Engineer: The target is sedoheptulose 7-phosphate cyclase from Pseudomonas: MNKPLHMQPGHSEERVAYGFELKARKNDQTLSYVICPELFVCGRPRTIVDEALKAFKRVFLVVDKNIGAEKILLVQEYFSGRTSCDAIFQIEGGEHVKNFDEALRILNWLDKGGFVRRSDVVVLVGGGSLLDMGSFASSIYRRGVDHVRVPTTLLGLVDAGIGVKSAINFNGNKNRIGSYQRPTLSIIDPCLIDMQDLDQIKNGLCEIIKAAIIGSRELFDEVHRNMHALLEPGFYSTEAGITIIGRSIDVLLREIAADPNEQALRRSMDFGHILSPLLEAKSGYRMPHGLAVIKEVVFCCRYSVRQGYLMTEDMARIEALLMALGIPYEEPLFDDRNFMQEAVTQAGKHRQGMLHLPIPYSLGIPFFVDQADSLLESLC

The starting design is a 67-residue minibinder: MKSLREYVEEFQDAADRVGRDLGLPDLYFEIEDLIVELVQDPSEATLERVRREVEEVAERAERRARQ

Predicted starting complex, target first:
Amino acid sequence: MNKPLHMQPGHSEERVAYGFELKARKNDQTLSYVICPELFVCGRPRTIVDEALKAFKRVFLVVDKNIGAEKILLVQEYFSGRTSCDAIFQIEGGEHVKNFDEALRILNWLDKGGFVRRSDVVVLVGGGSLLDMGSFASSIYRRGVDHVRVPTTLLGLVDAGIGVKSAINFNGNKNRIGSYQRPTLSIIDPCLIDMQDLDQIKNGLCEIIKAAIIGSRELFDEVHRNMHALLEPGFYSTEAGITIIGRSIDVLLREIAADPNEQALRRSMDFGHILSPLLEAKSGYRMPHGLAVIKEVVFCCRYSVRQGYLMTEDMARIEALLMALGIPYEEPLFDDRNFMQEAVTQAGKHRQGMLHLPIPYSLGIPFFVDQADSLLESLC
Amino acid sequence: MKSLREYVEEFQDAADRVGRDLGLPDLYFEIEDLIVELVQDPSEATLERVRREVEEVAERAERRARQ
């Protein structure tokens, strides 16, 4: 009979949500997220979550089995206490669910369950793969139904948890089919993240560090200041952890707000994602995504130092952070001219022959290398 | 005379004051966008405009923080 620690009078039972409103000049759109540590454990009302849910009569809950029976029960009880939550679909999350067959299983389940558009909501609880696939299914059922995203991995947070993108894989190609579907709300409870799964945490940290280097010196400083705590249980429920999560989301959403359909050729969030796809492919996709990203990031940072942009002191801080996390970042293939020529060629296929490689001019400030020639010449 | 690097550091310090000290992340990113424009196409005209606009954003941030 363990009760949560009761908070003192004067402490808010409603941790202030970190919210962001996405407005396009021609079409107003709101993209909302909330960081609510211990939301599902405490089960207490939260104003922003309760306001979002009161519009709905029923929750159709899609949940990743991998979070474990205890967390599944907590999530189910939370929504049952606020609205009808008598429909649950449990699925084993992972890349293998990003396909039409799994999306069809969800669509059949919604239809058989009598889902009522505008009256009911789909709640997706899982990692990036489940969130991508479930959001895609939600986007095509009755031409789009309301959904809520509840990420359970740190990588899911910086990818599928709060943005507007959804995807499935098709014909051996990742994310080949997809849609842009705004969630009603993204609910971030750091207590759902499995802190014992260090590979999952490090995968998410690679994307956070990438965003910090190219998009926010303040985020980098906060991550670096806390480098010895980033893997500790409970860290992401602390003030520092919440700040890191919120600033990471803000960097992502700043770019989404400016270009919600990804039409610009120079995109700072492509940092780490231009050369690394070939690296992932050459590994037979055995290299984790975040690791491939950070290896490109380090190559780009070193290139920036050689160009006289990034300070050697900042490069040392980046390397110290990665070493403290035990993230291997050396990649000999980036010294191989044949590999680099192939990677640049592949990247140019969808960039009108231009590279548009982001590198840090300084921490938080991107500079775009548009022509591949200067990059390839630096290898000599 | 200041180098481009010295100007960028000065403007990043202004952004940090707006974001960290005043708690205004939208204006923090406004300053960063100006710096990005400067580093991508540095000219004396761009520098003069960006210096002026960073000062204007910083003044707006101070007024908002008092409200």
């Amino acid at each position: 009979m363990n009760k949560p620690l009761h908070m003192q009078p004067g402490h808010s039972e409603e941790r202030v949500a970190y919210g962001f409103e996405l407005k396009a000049r021609k079409n107003d759109q709101t993209l909302s997220y909330v960081i609510c540590p211990e939301l599902f454990v405490c089960g207490r009302p939260r104003t922003i979550v309760d306001e979002a849910l009161k519009a709905f009569k029923r929750v159709f809950l899609v949940v990743d089995k991998n979070i474990g029976a205890e967390k599944i029960l907590l999530v189910q009880e939370y929504f049952s206490g606020r609205t009808s939550c008598d429909a649950i679909f449990q699925i084993e999350g992972g890349e293998h669910v990003k396909n039409f067959d799994e999306a069809l299983r969800i669509l059949n389940w919604l239809d058989k369950g009598g889902f009522v558009r505008r009256s009911d909501v789909v709640v997706l609880v899982g990692g990036g793969s489940l969130l991508d696939m479930g959001s895609f299914a939600s986007s095509i059922y009755r031409r789009g139904v309301d959904h809520v995203r509840v990420p359970t991995t740190l990588l899911g947070l910086v990818d599928a948890g709060i943005g507007v993108k959804s995807a499935i894989n098709f014909n051996g190609n990742k994310n080949r089919i997809g849609s842009y579907q705004r969630p009603t709300l993204s609910i971030i409870d750091p207590c759902l993240i499995d802190m014992q799964d260090l590979d999952q945490i490090k995968n998410g940290l690679c994307e956070i560090i990438k965003a910090a280097i190219i998009g926010s010196r303040e985020l980098f400083d906060e991550v670096h200041r806390n480098m010895h705590a980033l893997l500790e249980p409970g860290f992401y429920s602390t003030e520092a952890g919440i700040t890191i999560i919120g600033r990471s989301i803000d960097v992502l959403l700043r770019e989404i707000a400016a270009d919600p359909n990804e039409q610009a050729l120079r995109r700072s969030m492509d940092f780490g994602h231009i050369l690394s796809p070939l690296l992932e492919a050459k590994s037979g996709y055995r290299m984790p995504h975040g690791l491939a990203v950070i290896k490109e990031v380090v190559f780009c940072c070193r290139y920036s130092v050689r160009q006289g942009y990034l300070m050697t002191e900042d490069m040392a801080r980046i390397e110290a952070l990665l070493m403290a996390l035990g993230i291997p970042y050396e990649e000999p293939l980036f010294d191989d001219r044949n590999f680099m020529q192939e990677a640049v060629t592949q990247a140019g296929k969808h960039r009108q022959g231009m590279l548009h490689l982001p590198i840090p001019y300084s921490l938080g400030i991107p500079f775009f290398v548009d022509q591949a020639d200067s990059l390839l010449e630096s290898l000599c | 005379m200041k180098s481009l690097r010295e100007y960028v550091e000065e403007f990043q310090d202004a952004a940090d004051r707006v974001g960290r000290d005043l708690g205004l992340p939208d204006l923090y990113f406004e300053i960063e966008d100006l710096i990005v424009e400067l580093v991508q196409d540095p000219s004396e005209a761009t520098l003069e405009r960006v210096r002026r606009e960073v000062e204007e954003v910083a003044e707006r941030a101070e007024r908002r923080a008092r409200q």

Where does it sit?

Analyst: Its first two helices cover a charged helical patch of the target, including R217, E218, D250 and R254, and a more hydrophobic stretch from Y361 to F368. All structures and outcomes here are computed, not measured. Each round is compared with the parent, the best design so far.

Engineer: Is Q40→V likely to strengthen binding?

Analyst: No, it probably weakens it greatly. In helix 2, Q40 rests against target R266, F367 and F368 and hydrogen-bonds to the F368 backbone. Valine is shorter and cannot make that bond, which may be why no reliable pose emerges.

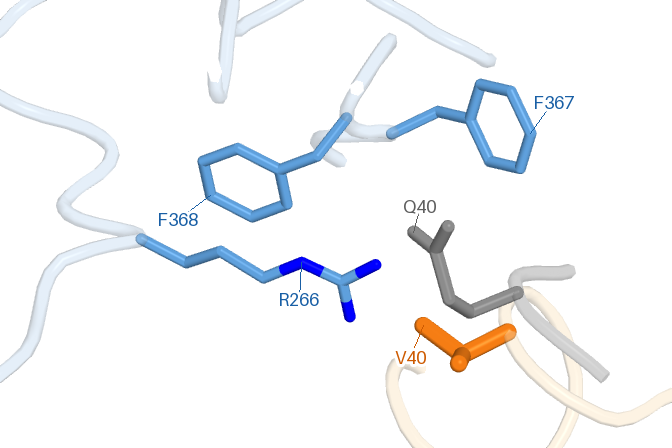
Q40→V beside target R266, F367 and F368, with the old side chain gray, the new one orange and target residues blue. Throughout, dashed lines are the polar contacts of just the one model drawn; some don't hold up in repeat predictions, and the text doesn't count them.

Engineer: What happens when the binder carries Q12→L/G19→P/R20→K?

Analyst: Binding probably deteriorates sharply, and the placement becomes uncertain. In helix 1, Q12 hydrogen-bonds to target R217, S362 and L363, while G19 and R20 lie by target E218. Leucine lacks the amide and proline could distort the helix, but their effects cannot be separated.

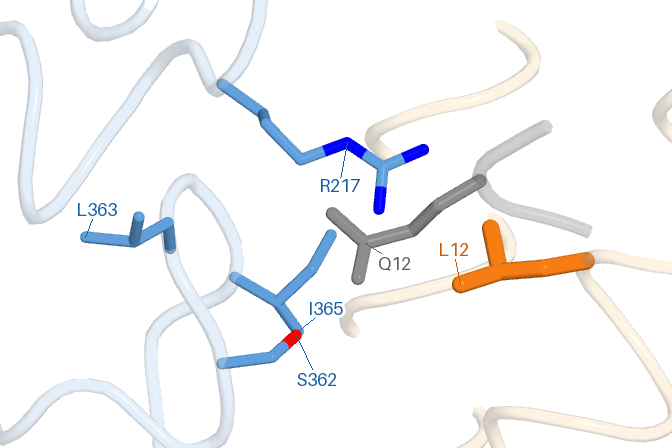
Q12→L laid onto the parent's pose, with target R217, S362, L363 and I365.

Engineer: Suppose we introduce Y28→K/V39→F/Q40→M. What happens to binding?

Analyst: Predicted binding decreases steeply, with no dependable pose. The parent's Y28 hydrogen-bonds to target S216 and the R217 and E218 backbone, its V39 meets target Y361 and I365, and its Q40 bonds to target F368. Disturbing any of these could contribute.

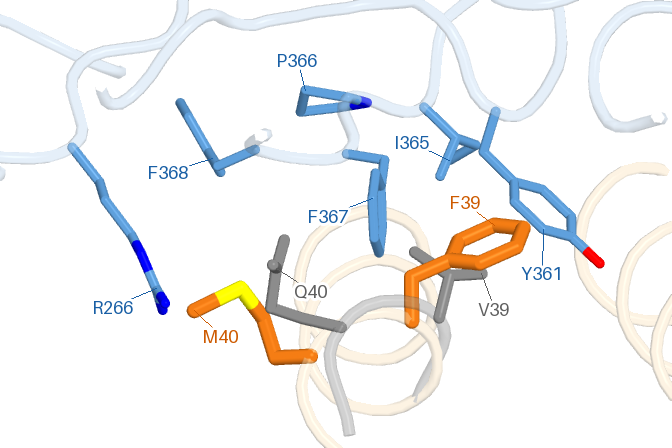
V39→F/Q40→M laid onto the parent's pose, near target R266, Y361, I365 and F368.

Engineer: Is L4→P likely to strengthen binding?

Analyst: No, it probably weakens it. L4, early in helix 1, leans on target Y361, which proline only grazes. The binder shifts, and its Q12 loses hold of target R217 and L363. Leucine's fit against the ring may help position the helix.

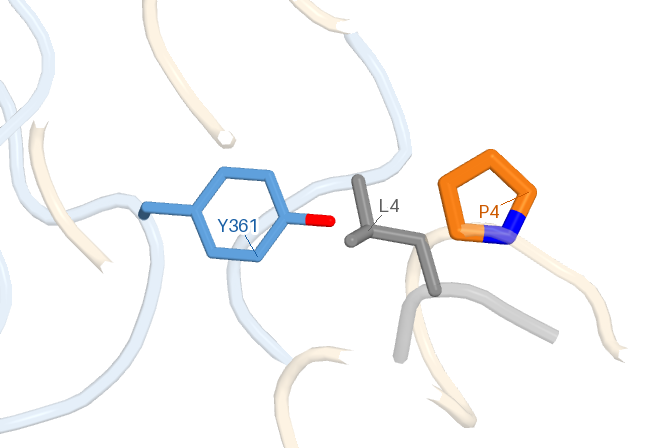
L4→P beside target Y361.

Engineer: What happens with A15→R?

Analyst: Binding probably deteriorates. A15 in helix 1 has no consistent partner, and arginine merely brushes target E218 and I365. The pose moves and binder Q12 loses its contacts with target R217 and S362, suggesting that the added bulk displaces the helix.

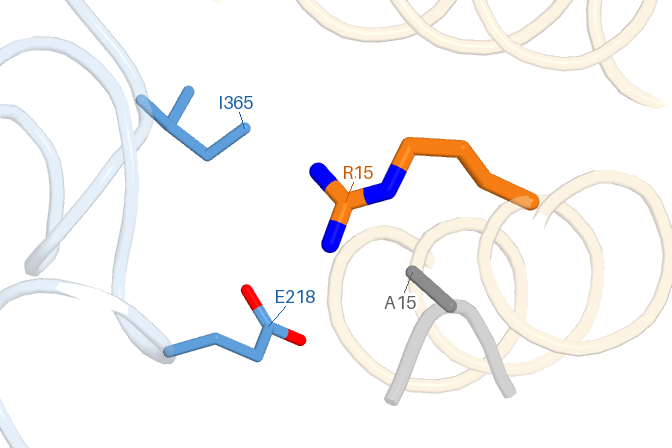
A15→R near target E218 and I365.

Engineer: And if we introduce Q12→L/F29→N/V39→P?

Analyst: Predicted binding decreases greatly, and the binder cannot be placed with confidence. Besides Q12's amide, it gives up the F29 ring that lies on target D250, V251 and R254, and takes a proline into helix 2. No single mutation can be blamed.

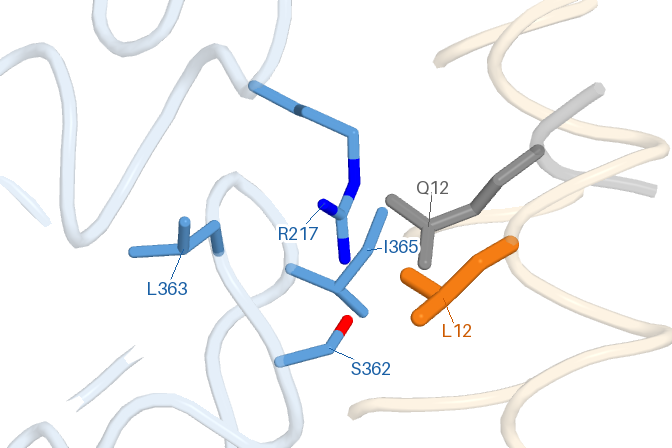
Q12→L among target R217, S362, L363 and I365.

Engineer: Is V39→I likely to strengthen binding?

Analyst: No, it probably weakens it severely. V39 nestles against target Y361 and I365. Isoleucine adds just one carbon, so the space may be tight, though there is no trustworthy pose to confirm that.

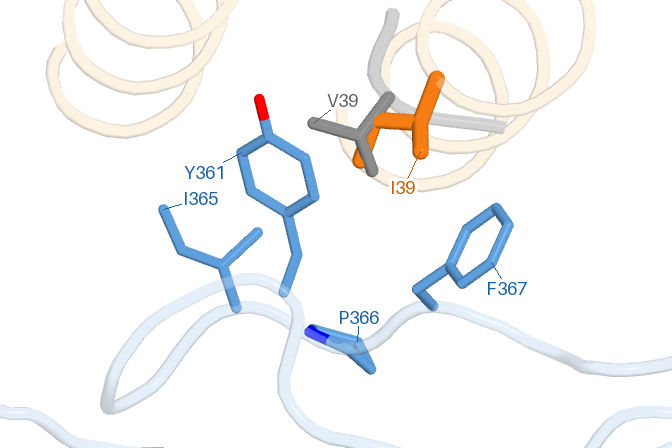
V39→I beside target Y361, I365, P366 and F367.

Engineer: What happens when the binder carries G19→K?

Analyst: Binding probably stays about level, so the starting design remains the parent. Glycine hardly reaches target E218, whereas lysine forms a salt bridge with it. However, lysine also nears the target's positive R247, and binder Q12 loses contact with target R217 and S362. These effects may cancel.

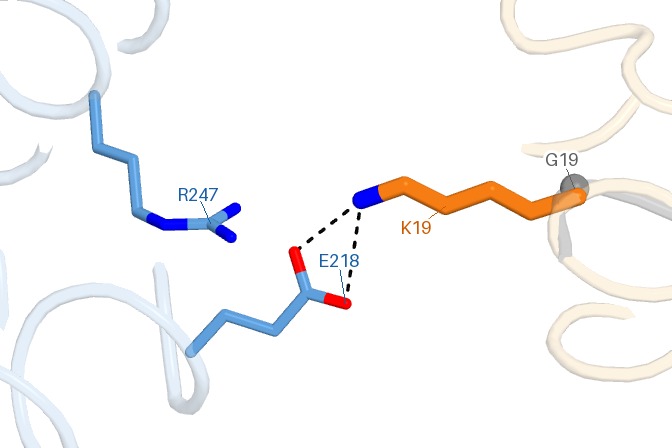
G19→K near target E218 and R247, with the parent laid onto the new pose.

Engineer: Suppose we introduce A14→L/G19→Y/Q40→Y.

Analyst: Predicted binding increases, and this becomes the parent. Y19 lies against target E218, R247 and D250, hydrogen-bonding to D250. Y40 keeps the bond to the target's F368 backbone and adds one to R266. L14, like the alanine, has no steady partner. Binder R20 trades a backbone bond for a salt bridge with target E218, while binder V39 moves from target I365 to F367. The tyrosines plausibly help by pairing a broad ring with a polar tip, but neither is tested alone.

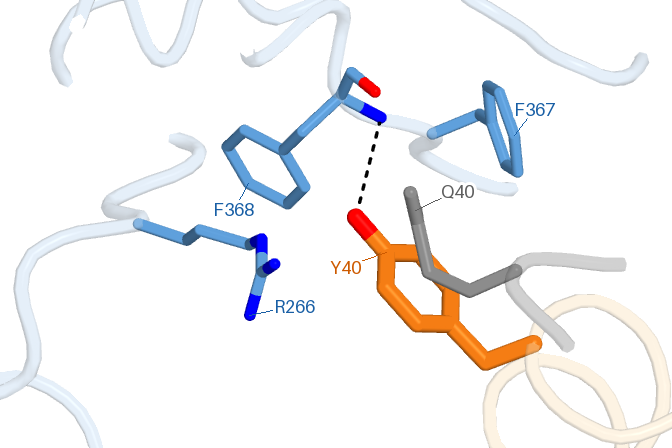
Q40→Y beside target R266, F367 and F368.

Engineer: Is Q12→L alone likely to strengthen this parent's binding?

Analyst: No, it probably weakens it drastically, leaving no credible pose. Leucine might replace glutamine's packing against target R217 and I365, but not its hydrogen bonds to S362 and the L363 backbone. That points to the amide as an anchor.

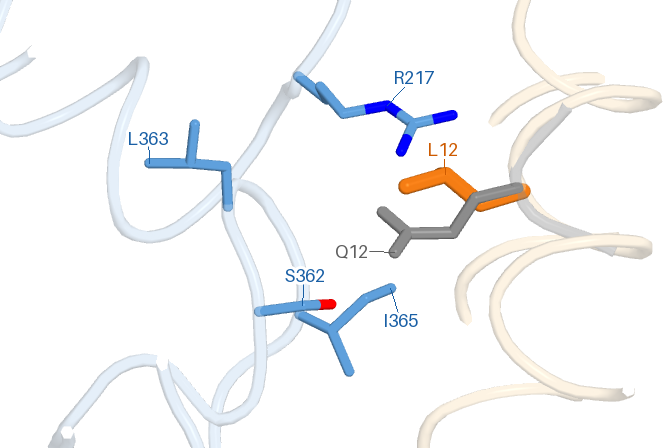
Q12→L laid onto the parent's pose, with target R217, S362, L363 and I365.

Engineer: What happens with R5→L?

Analyst: Binding probably deteriorates sharply, and the pose is unresolved. R5 in helix 1 lies along target M311 and hydrogen-bonds to the backbone of G308 and Y309. Leucine has neither the reach nor the donors, which likely explains the loss.

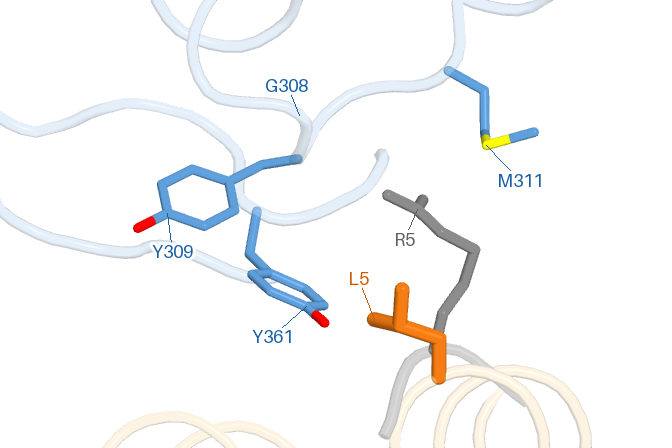
R5→L laid onto the parent's pose, with target G308, Y309, M311 and Y361.

Engineer: And if we introduce Y19→W/D21→N/F29→I?

Analyst: Predicted binding decreases, and the binder slides. W19 leaves the tyrosine's partners for target F20, L253, R254 and A257, while binder I29 moves to target A257 and A258. Position 21 remains without a partner. Binder L4 also loses target Y361, so the new packing apparently fails to repay the old.

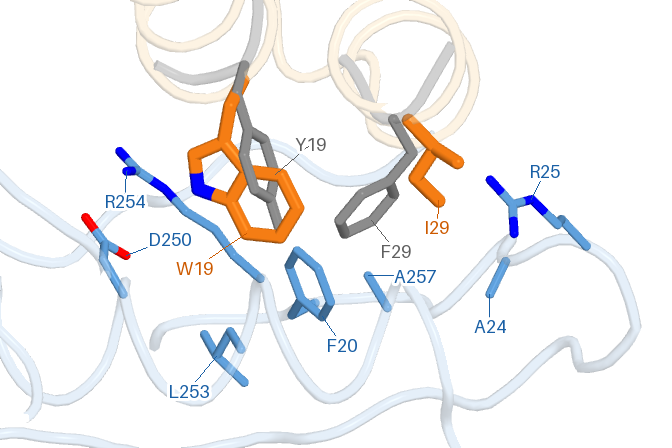
Y19→W/F29→I near target F20, D250, L253, R254 and A257, with the parent laid onto the new pose.

Engineer: Is L4→M likely to strengthen binding?

Analyst: No, it probably weakens it greatly. Like proline, methionine scarcely meets target Y361. The pose shifts, binder E9 takes over the bond to target S362, and binder Q12 loses both S362 and L363. Leucine's shape seems to matter beyond its hydrophobicity.

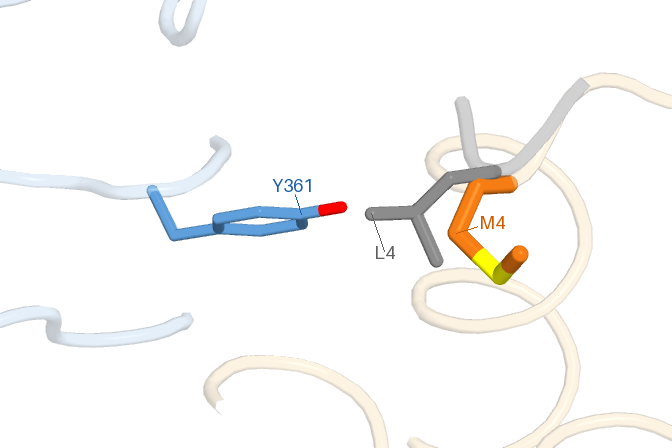
L4→M beside target Y361.

Engineer: What happens when the binder carries Q12→D/R20→I/I35→M?

Analyst: Binding probably deteriorates severely, with no convincing placement. Aspartate is shorter than glutamine and lacks its donor, isoleucine cannot keep the salt bridge to target E218, and methionine reshapes the side chain facing target I365. Any of these could be responsible.

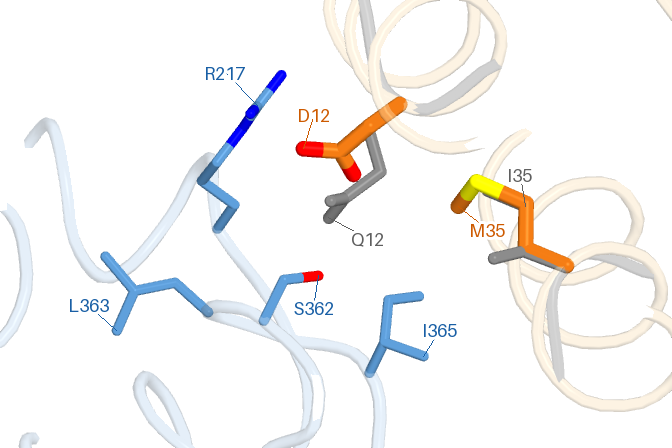
Q12→D/I35→M laid onto the parent's pose, with target R217, S362, L363 and I365.

Engineer: Suppose we introduce E32→N.

Analyst: Predicted binding increases, making this the parent. E32 in helix 2 touches target I365 and forms a salt bridge with R254. Asparagine keeps only the I365 contact, while binder D33 still pairs with target R254. The lost bridge seems dispensable, but the contacts do not explain the gain.

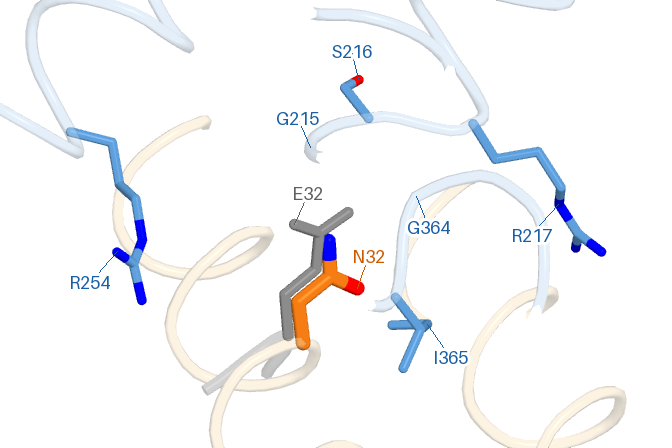
E32→N near target S216, R217, R254 and I365.

Engineer: Is D21→Y likely to strengthen binding?

Analyst: No, it probably weakens it, so the parent stays. Neither residue at this helix 1 position steadily contacts the target. Binder R20 gains packing against target E218 and binder R5 loses it against target M311, but the cause is unclear.

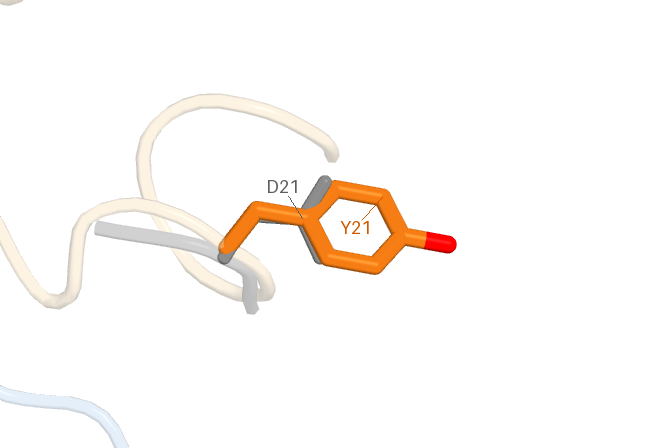
D21→Y, with no target residue close enough to draw.

Engineer: Which design is best overall?

Analyst: The one carrying A14→L/G19→Y/E32→N/Q40→Y, with a confidently modelled interface and far better predicted binding than the start: MKSLREYVEEFQDLADRVYRDLGLPDLYFEINDLIVELVYDPSEATLERVRREVEEVAERAERRARQ

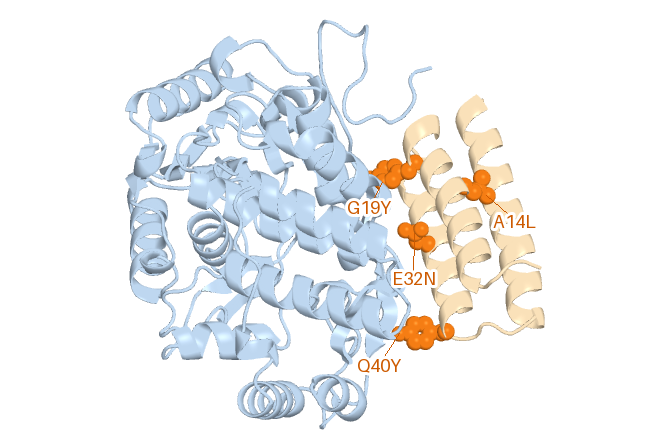
The final complex, with the target pale blue, the binder pale orange and the mutated side chains as orange spheres.

Engineer: What does this target want from a binder?

Analyst: The predictions favor side chains that hydrogen-bond to the target's backbone: arginine at binder position 5 for G308 and Y309, glutamine at 12 for L363 as well as the S362 side chain, and tyrosine or glutamine at 40 for F368. Around target Y361 they favor a precise hydrophobic fit, with leucine at 4 and valine at 39.

On the charged patch, the best model sets binder E9, D13 and D16 against target R217, binder R20 against E218, and binder D33 against R254. Its aromatic Y19, Y28 and F29 cover the helical surface, though their separate contributions are untested, and asparagine is preferred to glutamate at 32.

The predictions argue against arginine at 15, tyrosine at 21, aliphatic replacements for the polar anchors, and even conservative swaps beside target Y361.